# Fitting a minibinder to an acidic helix of a putative pre-16S rRNA nuclease

How do you cover hydrophobic side chains that sit among negative charges? That was the problem at this site on the putative pre-16S rRNA nuclease from Candidatus Kuenenbacteria, where a helix mixes valines and an isoleucine with glutamates, next to a loop bearing a tyrosine. Burying nonpolar surface generally pays, but taking water away from a carboxylate has a cost.

All structures and binding effects described here were inferred by computation, and none was observed experimentally.

Target sequence: MRSTDGRILGIDFGEKNIGLAISDREQSQAFVYGTLKVSNNLFDDLKEICEKELIDKIVVGLPLSLKGEYTNKTEEVVYFVEELEIKTKLLVETQDERLSSVEADKTGSGHGRDEESARIILQSYLDKKNS

Starting minibinder, 69 residues: SRQEILSSLLRAYMRIGRRVRENPGVENERVRAAHRAFFEAMKAGDVERAREALERYLREFLAALERAQ

Modelled complex:
Amino acid sequence: MRSTDGRILGIDFGEKNIGLAISDREQSQAFVYGTLKVSNNLFDDLKEICEKELIDKIVVGLPLSLKGEYTNKTEEVVYFVEELEIKTKLLVETQDERLSSVEADKTGSGHGRDEESARIILQSYLDKKNS
Amino acid sequence: SRQEILSSLLRAYMRIGRRVRENPGVENERVRAAHRAFFEAMKAGDVERAREALERYLREFLAALERAQ
Repeated sequence: MRSTDGRILGIDFGEKNIGLAISDREQSQAFVYGTLKVSNNLFDDLKEICEKELIDKIVVGLPLSLKGEYTNKTEEVVYFVEELEIKTKLLVETQDERLSSVEADKTGSGHGRDEESARIILQSYLDKKNS
Repeated sequence: SRQEILSSLLRAYMRIGRRVRENPGVENERVRAAHRAFFEAMKAGDVERAREALERYLREFLAALERAQ
């Protein structure tokens, strides 16, 4: 699971938009990358990004209810993860998230910044990985 | 806790899923049915049902793998 040269791509999957974040090569800090629209080209676009940016692992936020329960949204994300692994041939891991007062405050981060949510997801993963 | 157990089951499910994808031709209706049952149990928060479905998923994968070899 160790990478010395690859970057990690963080994803906040949504119905219409996908937020993207990318790590540095040391896999210690996450940065916003951009946003993609959900379309027939989504997986091709993600493959191109992974090749261009030399991604060797993907991390996707796994949304849970405030009680930590699985929902239909959770299931949708798991299906996305499975398809993403198939299409990219990369290891895709999930980072559990609870919808919390911080997530409710995403109205503020919802300044059209799906990529900021992806950055938070990725940074949380990196912090756990490096601790 | 119940949540920690459910999270562990999902991780195991995803590890098995990776092995299924690494072995083209092992996917069949029994494997898919176990996959669906696991997901319904996870949404219900039913640890026992989820564990049983995961065990079936693994058994059906292994049985299919044996037949493909």

Each round mutated the best design so far, the incumbent, and was judged against it.

## The start of binder helix 1

Round 1 tried Gln3Val, replacing a glutamine that hydrogen-bonded to the backbone of target Gly68. Predicted binding was essentially unchanged, so the starting design stayed. Valine only grazed Gly68, which suggests that the hydrogen bond was worth little, as is common where water competes for the same partners.

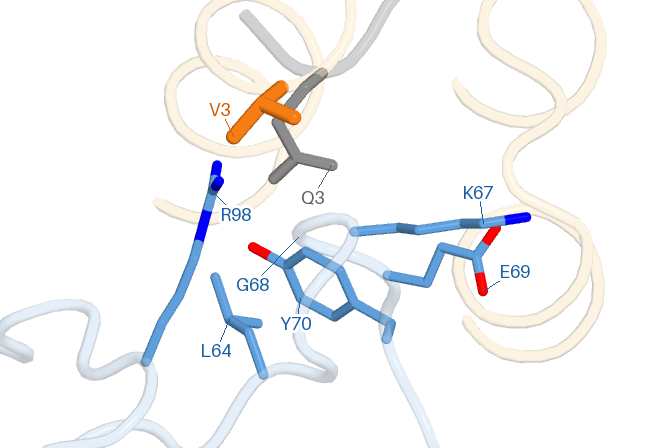
Gln3Val near target Gly68 and Tyr70, with the old side chain in gray, the new one in orange and target residues in blue. Throughout, dashed lines are the polar contacts of just the one model drawn; a bond that most other predictions lack is treated as absent in the text.

## Binder helix 2 and the surface around target Glu75

In round 2, Phe39Trp enlarged a ring that lay against target Glu75 and Val78. The mutation was expected to enhance affinity greatly, and it entered the incumbent.

Tryptophan kept those contacts and reached target Thr74. Elsewhere, binder Leu6 settled against target Tyr70, and binder Lys43 against target Asn72. Binder Ser7 and Arg18 lost their hydrogen bonds to target Asp96 and the Val92 backbone, respectively, and binder Met14 left target Thr94. Broader packing apparently outweighed these losses.

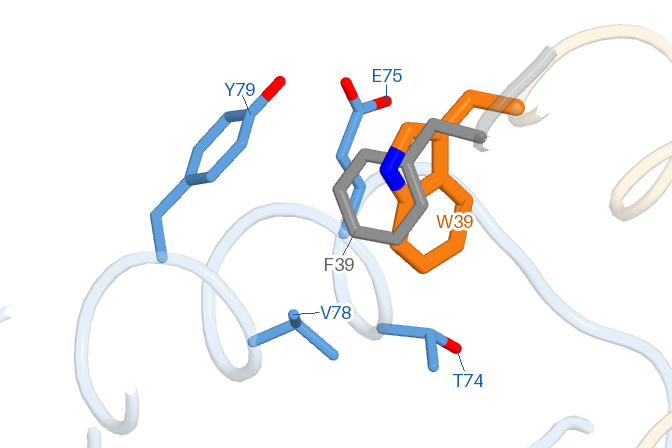
Phe39Trp beside target Thr74, Glu75, Val78 and Tyr79.

Round 3 tested Lys43Ser. The lysine rested on target Thr71 and Asn72, hydrogen-bonded to Asn72 and formed a salt bridge with Glu75. Predicted binding was far weaker, and lysine stayed. The variant could not be placed reliably on the target, plausibly because short, neutral serine offered neither the reach nor the charge.

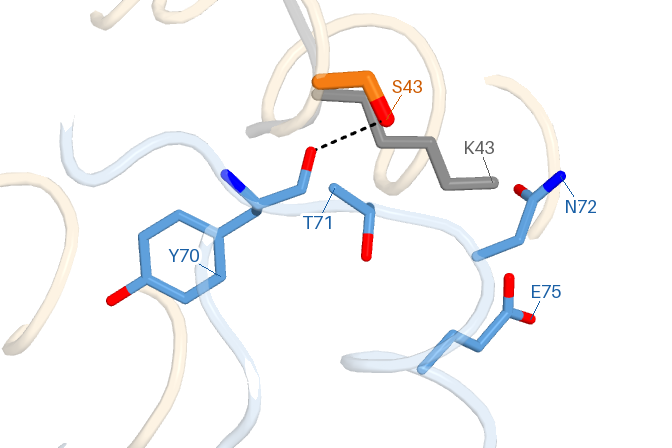
Lys43Ser with target Thr71, Asn72 and Glu75.

Round 4 replaced the same lysine with a ring, Lys43His. The predicted effect was strongly negative, and the mutation was dropped. Histidine lay against target Tyr70, Thr71 and Asn72 and hydrogen-bonded to the Thr71 backbone, but lacked the Asn72 hydrogen bond and the Glu75 salt bridge. Both replacements thus pointed to a need for a long, positively charged side chain.

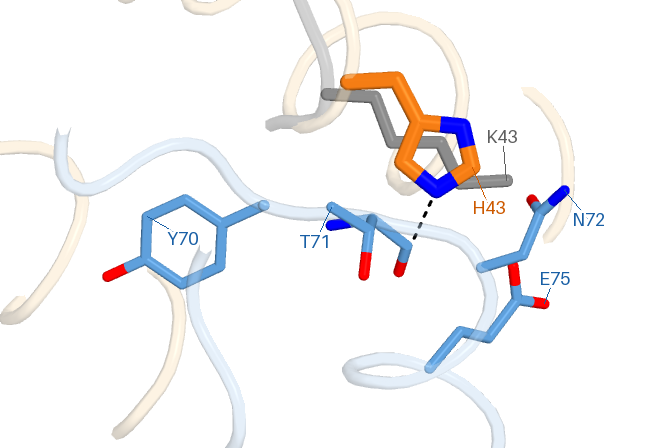
Lys43His with target Tyr70, Thr71, Asn72 and Glu75.

## Target Tyr70 and the neighboring helix face

Round 5 made Leu10Phe in binder helix 1, where leucine touched target Tyr70. The predicted effect was neutral, and leucine was retained. Phenylalanine spanned target Leu62, Tyr70 and Val78, while binder Tyr13 and Arg18 gained contacts. However, binder Leu6 came off Tyr70 and binder Met14 off target Val81, so the gains and losses may have cancelled.

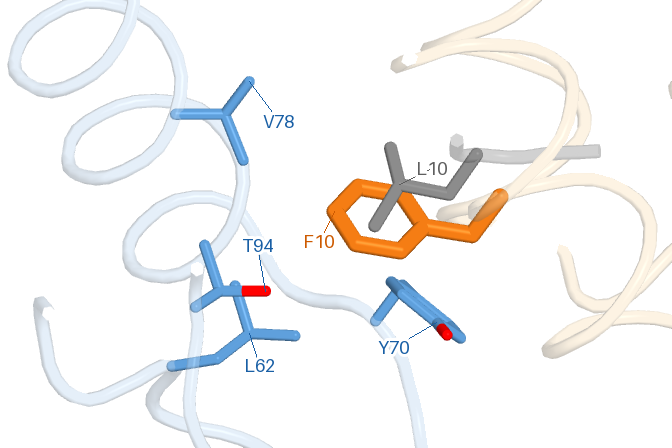
Leu10Phe among target Leu62, Tyr70, Val78 and Thr94.

Leu6Ile, in round 6, altered another leucine leaning on target Tyr70. It was expected to reduce affinity sharply and was discarded. No dependable binding geometry emerged, so the cause was uncertain. Isoleucine branches closer to the backbone and favors helices less, either of which could have spoiled the fit.

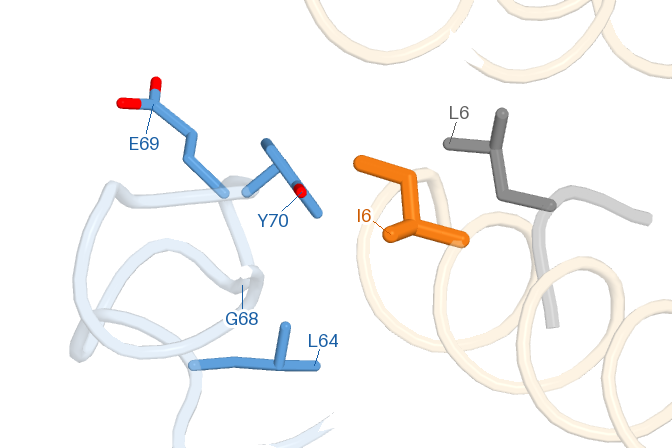
Leu6Ile near target Leu64, Gly68 and Tyr70.

Round 7 combined Tyr13Arg, Met14Leu, Arg21Leu and Trp39Phe. Binder Tyr13 had skimmed target Val78 and Glu82, and Met14 had covered target Val78 and Val81. Arg21 had lain along target Glu82 and Ile86, pairing with the glutamate's charge, while Trp39 had covered target Thr74, Glu75 and Val78. Predicted binding was much weaker, and the incumbent stood.

Arg13 took over the salt bridge to target Glu82, and Leu21 preserved the packing at its position. Leu14 made only marginal contact, Phe39 lost target Thr74, and binder Leu6 left target Tyr70. Undoing round 2 probably contributed, although the combined result could not be assigned to any one mutation.

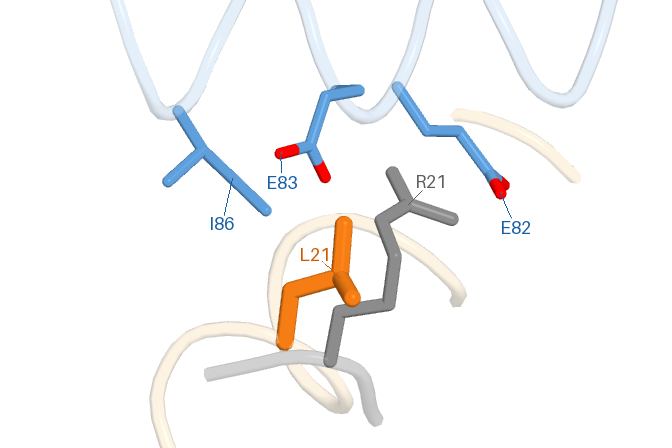
Arg21Leu beside target Glu82, Glu83 and Ile86.

Round 8 introduced Met42Glu in binder helix 2, where methionine sat against target Tyr70. The predicted effect was large and negative, so methionine remained. The model gave no trustworthy bound arrangement. A likely explanation is that a strongly hydrated carboxylate was a poor substitute for a nonpolar chain against an aromatic ring.

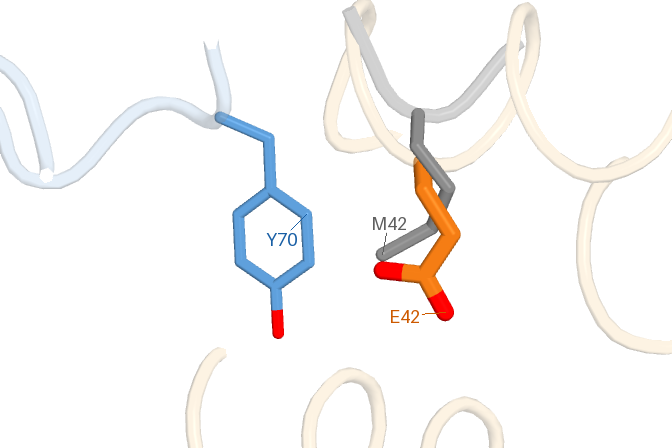
Met42Glu next to target Tyr70.

## The patch around target Glu82, Glu85 and Ile86

Round 9 brought together Tyr13Arg, Arg21Leu, Glu22Ala and Trp39Phe. Binder Glu22 had no persistent target partner, and the other residues started with the contacts described in round 7. The set was expected to reduce affinity and was not kept.

Arg13 again paired with target Glu82, Leu21 lay on target Glu82 and Ile86, and Ala22 made no lasting contact. Phe39 again fell short of target Thr74, and Leu6 lost target Tyr70. The penalty was milder than in round 7, which could reflect keeping Met14, adding Ala22, or both.

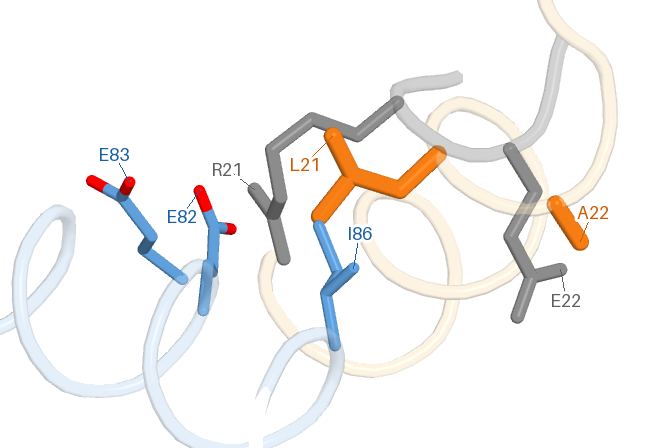
Arg21Leu and Glu22Ala with target Glu82, Glu83 and Ile86.

In round 10, Arg18Asn replaced an arginine that ran alongside target Glu85 and formed a salt bridge with it. Predicted binding weakened, and arginine stayed. Asparagine scarcely reached Glu85, so the loss of length and charge probably accounted for the result.

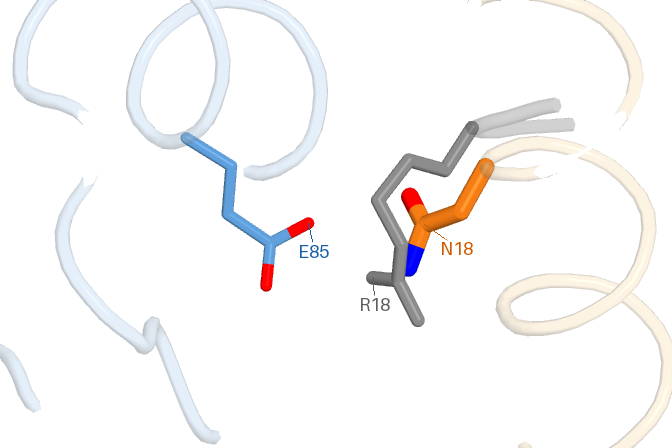
Arg18Asn beside target Glu85.

## Both binder helices and the edge at target Tyr79

Round 11 applied Leu6Phe, Arg18Lys, His35Tyr and Lys43Gly. On the target, the leucine had touched Tyr70, the arginine had paired with Glu85, the histidine had brushed Glu75, and the lysine had engaged Thr71, Asn72 and Glu75. Together they had a strongly negative predicted effect and were set aside.

The binder was modelled in a different position. Phe6 met target Ser39 and Asn40, Lys18 met target Tyr79 and Glu82, Tyr35 grazed target Lys87, and Gly43 had no stable partner. Losing Lys43 may have contributed, given rounds 3 and 4, but the shift could not be traced to it alone.

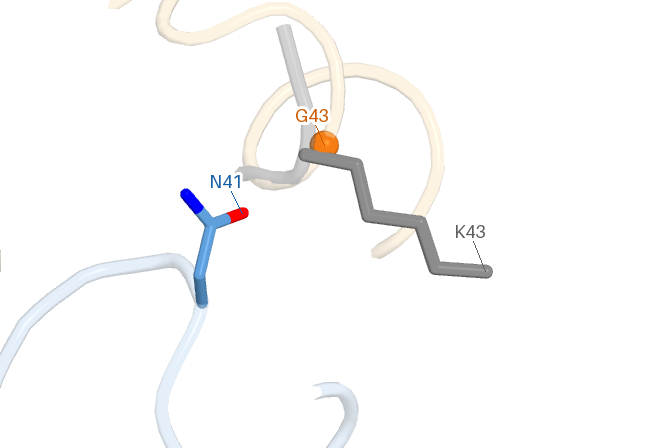
Lys43Gly near target Asn41, with the old binder superimposed on the new pose.

Round 12 tried His35Asn alone, at the helix 2 histidine that only brushed target Glu75. Predicted binding became stronger, making this the new incumbent. Asparagine formed a hydrogen bond with target Tyr79. Its compact amide seems to have turned a loosely engaged position into a specific polar contact.

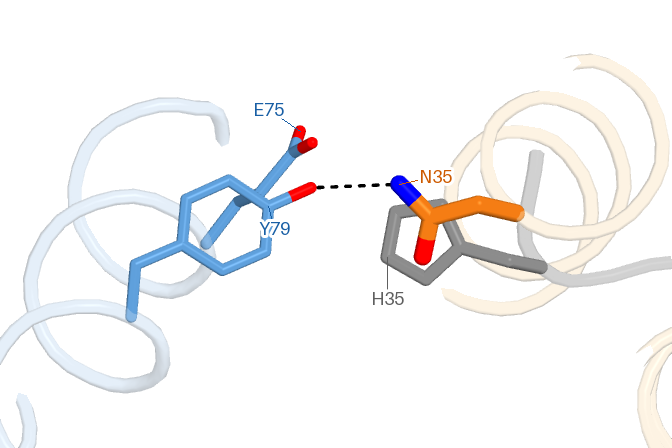
His35Asn with target Glu75 and Tyr79.

Round 13 combined Gln3Pro, Tyr13His, Asn23Ile and Asn28Thr. By then, binder Gln3 only skimmed target Gly68 and Tyr70, Tyr13 rested on target Val78, and the two loop asparagines had no regular target contact. The combination was expected to enhance affinity, and all four mutations were carried forward.

Pro3, Ile23 and Thr28 made no sustained contact, His13 lightly touched target Glu82, and binder Arg18 gained packing against target Ile86. These contacts did not clearly explain the gain. An effect on the binder's own conformation was possible, but no single mutation could be credited.

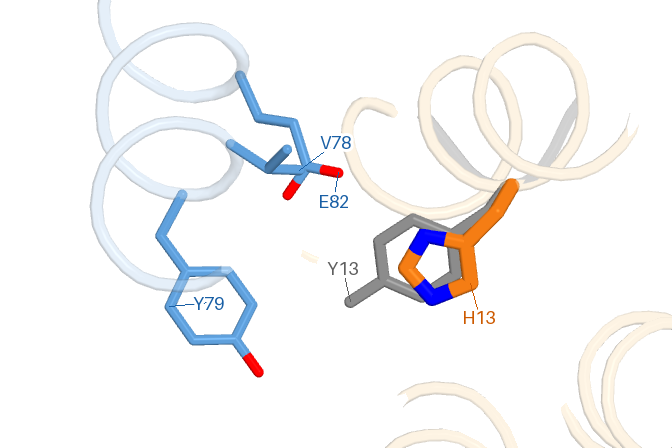
Tyr13His near target Val78, Tyr79 and Glu82.

Asn35Tyr, in round 14, exchanged the asparagine hydrogen-bonded to target Tyr79 for an aromatic residue. The predicted effect was negative, and asparagine was kept. Tyrosine made only glancing contact with target Glu75, Tyr79 and Glu82. Binder Arg21 picked up target Ile86 and Trp39 picked up target Tyr70, but this apparently did not repay the lost hydrogen bond.

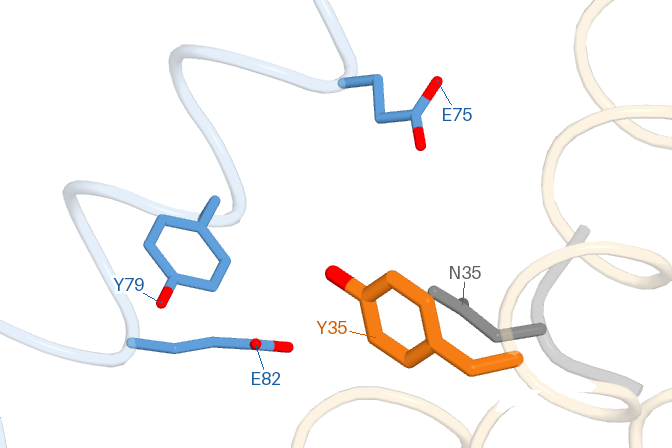
Asn35Tyr among target Glu75, Tyr79 and Glu82.

## The interface methionines

Round 15 tested Met42Tyr, returning to the methionine against target Tyr70. Predicted binding was much weaker, so the incumbent held. The variant had no well-defined position on the target. The rigid ring may have been too bulky, and together with round 8 this suggested a preference for a flexible, nonpolar side chain.

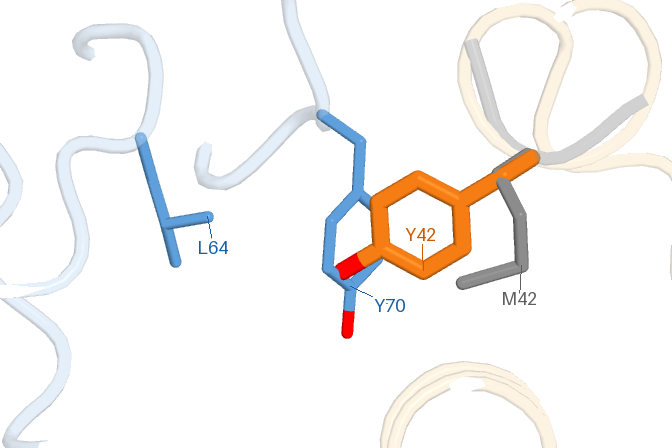
Met42Tyr near target Leu64 and Tyr70, with the variant superimposed on the earlier design's pose.

In round 16, Met14Lys changed the helix 1 residue covering target Val78 and Val81. It was expected to reduce affinity greatly and was not adopted. Lysine kept the Val81 contact, formed a salt bridge with target Glu85 and hydrogen-bonded to the target Val92 backbone, but lost Val78. The new polar bonds probably could not offset poorer packing and the cost of bringing a charge onto a hydrophobic patch.

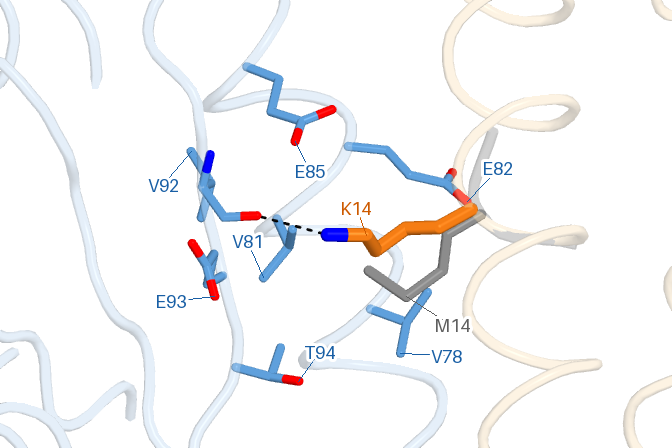
Met14Lys with target Val78, Val81, Glu85 and Val92.

## The interface as a whole

The best design was the incumbent from round 13, carrying Gln3Pro, Tyr13His, Asn23Ile, Asn28Thr, His35Asn and Phe39Trp. Its predicted binding was far stronger than that of the starting design, and its interface was modelled with confidence.

Final sequence: SRPEILSSLLRAHMRIGRRVREIPGVETERVRAANRAFWEAMKAGDVERAREALERYLREFLAALERAQ

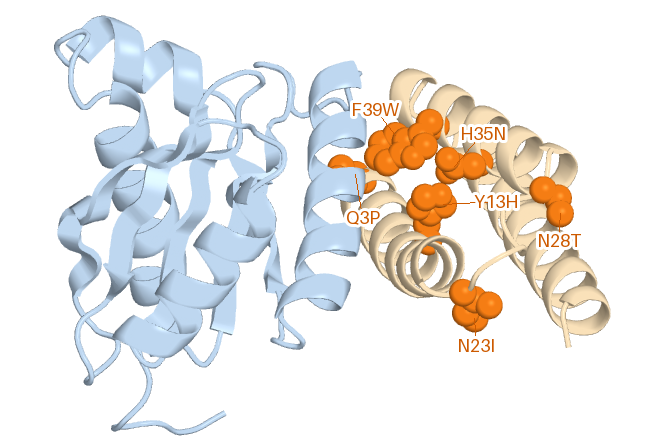
The whole final complex, with the target in pale blue, the binder in pale orange and side chains that differ from the start as orange spheres.

The predictions favored a closely fitted nonpolar center. Binder position 39 did best with tryptophan across target Thr74, Glu75 and Val78, and position 14 with methionine over target Val78 and Val81. Binder Leu6, Leu10 and Met42 gathered around target Tyr70, with phenylalanine tolerated at position 10.

Around that center, they favored long, positive side chains, with Lys43 for target Glu75 and Arg18 for target Glu85, plus a small amide, Asn35, for target Tyr79. Binder Arg21 ended up paired with target Glu83 and Glu22 rested on target Ile86, though neither was mutated alone.

The predictions argued against shortening or neutralizing positions 18 and 43, putting a charge at 14 or 42, using isoleucine at 6, and placing tyrosine at 35 or 42. Extra contacts did not reliably improve predicted binding when they came at the expense of a well-matched existing one.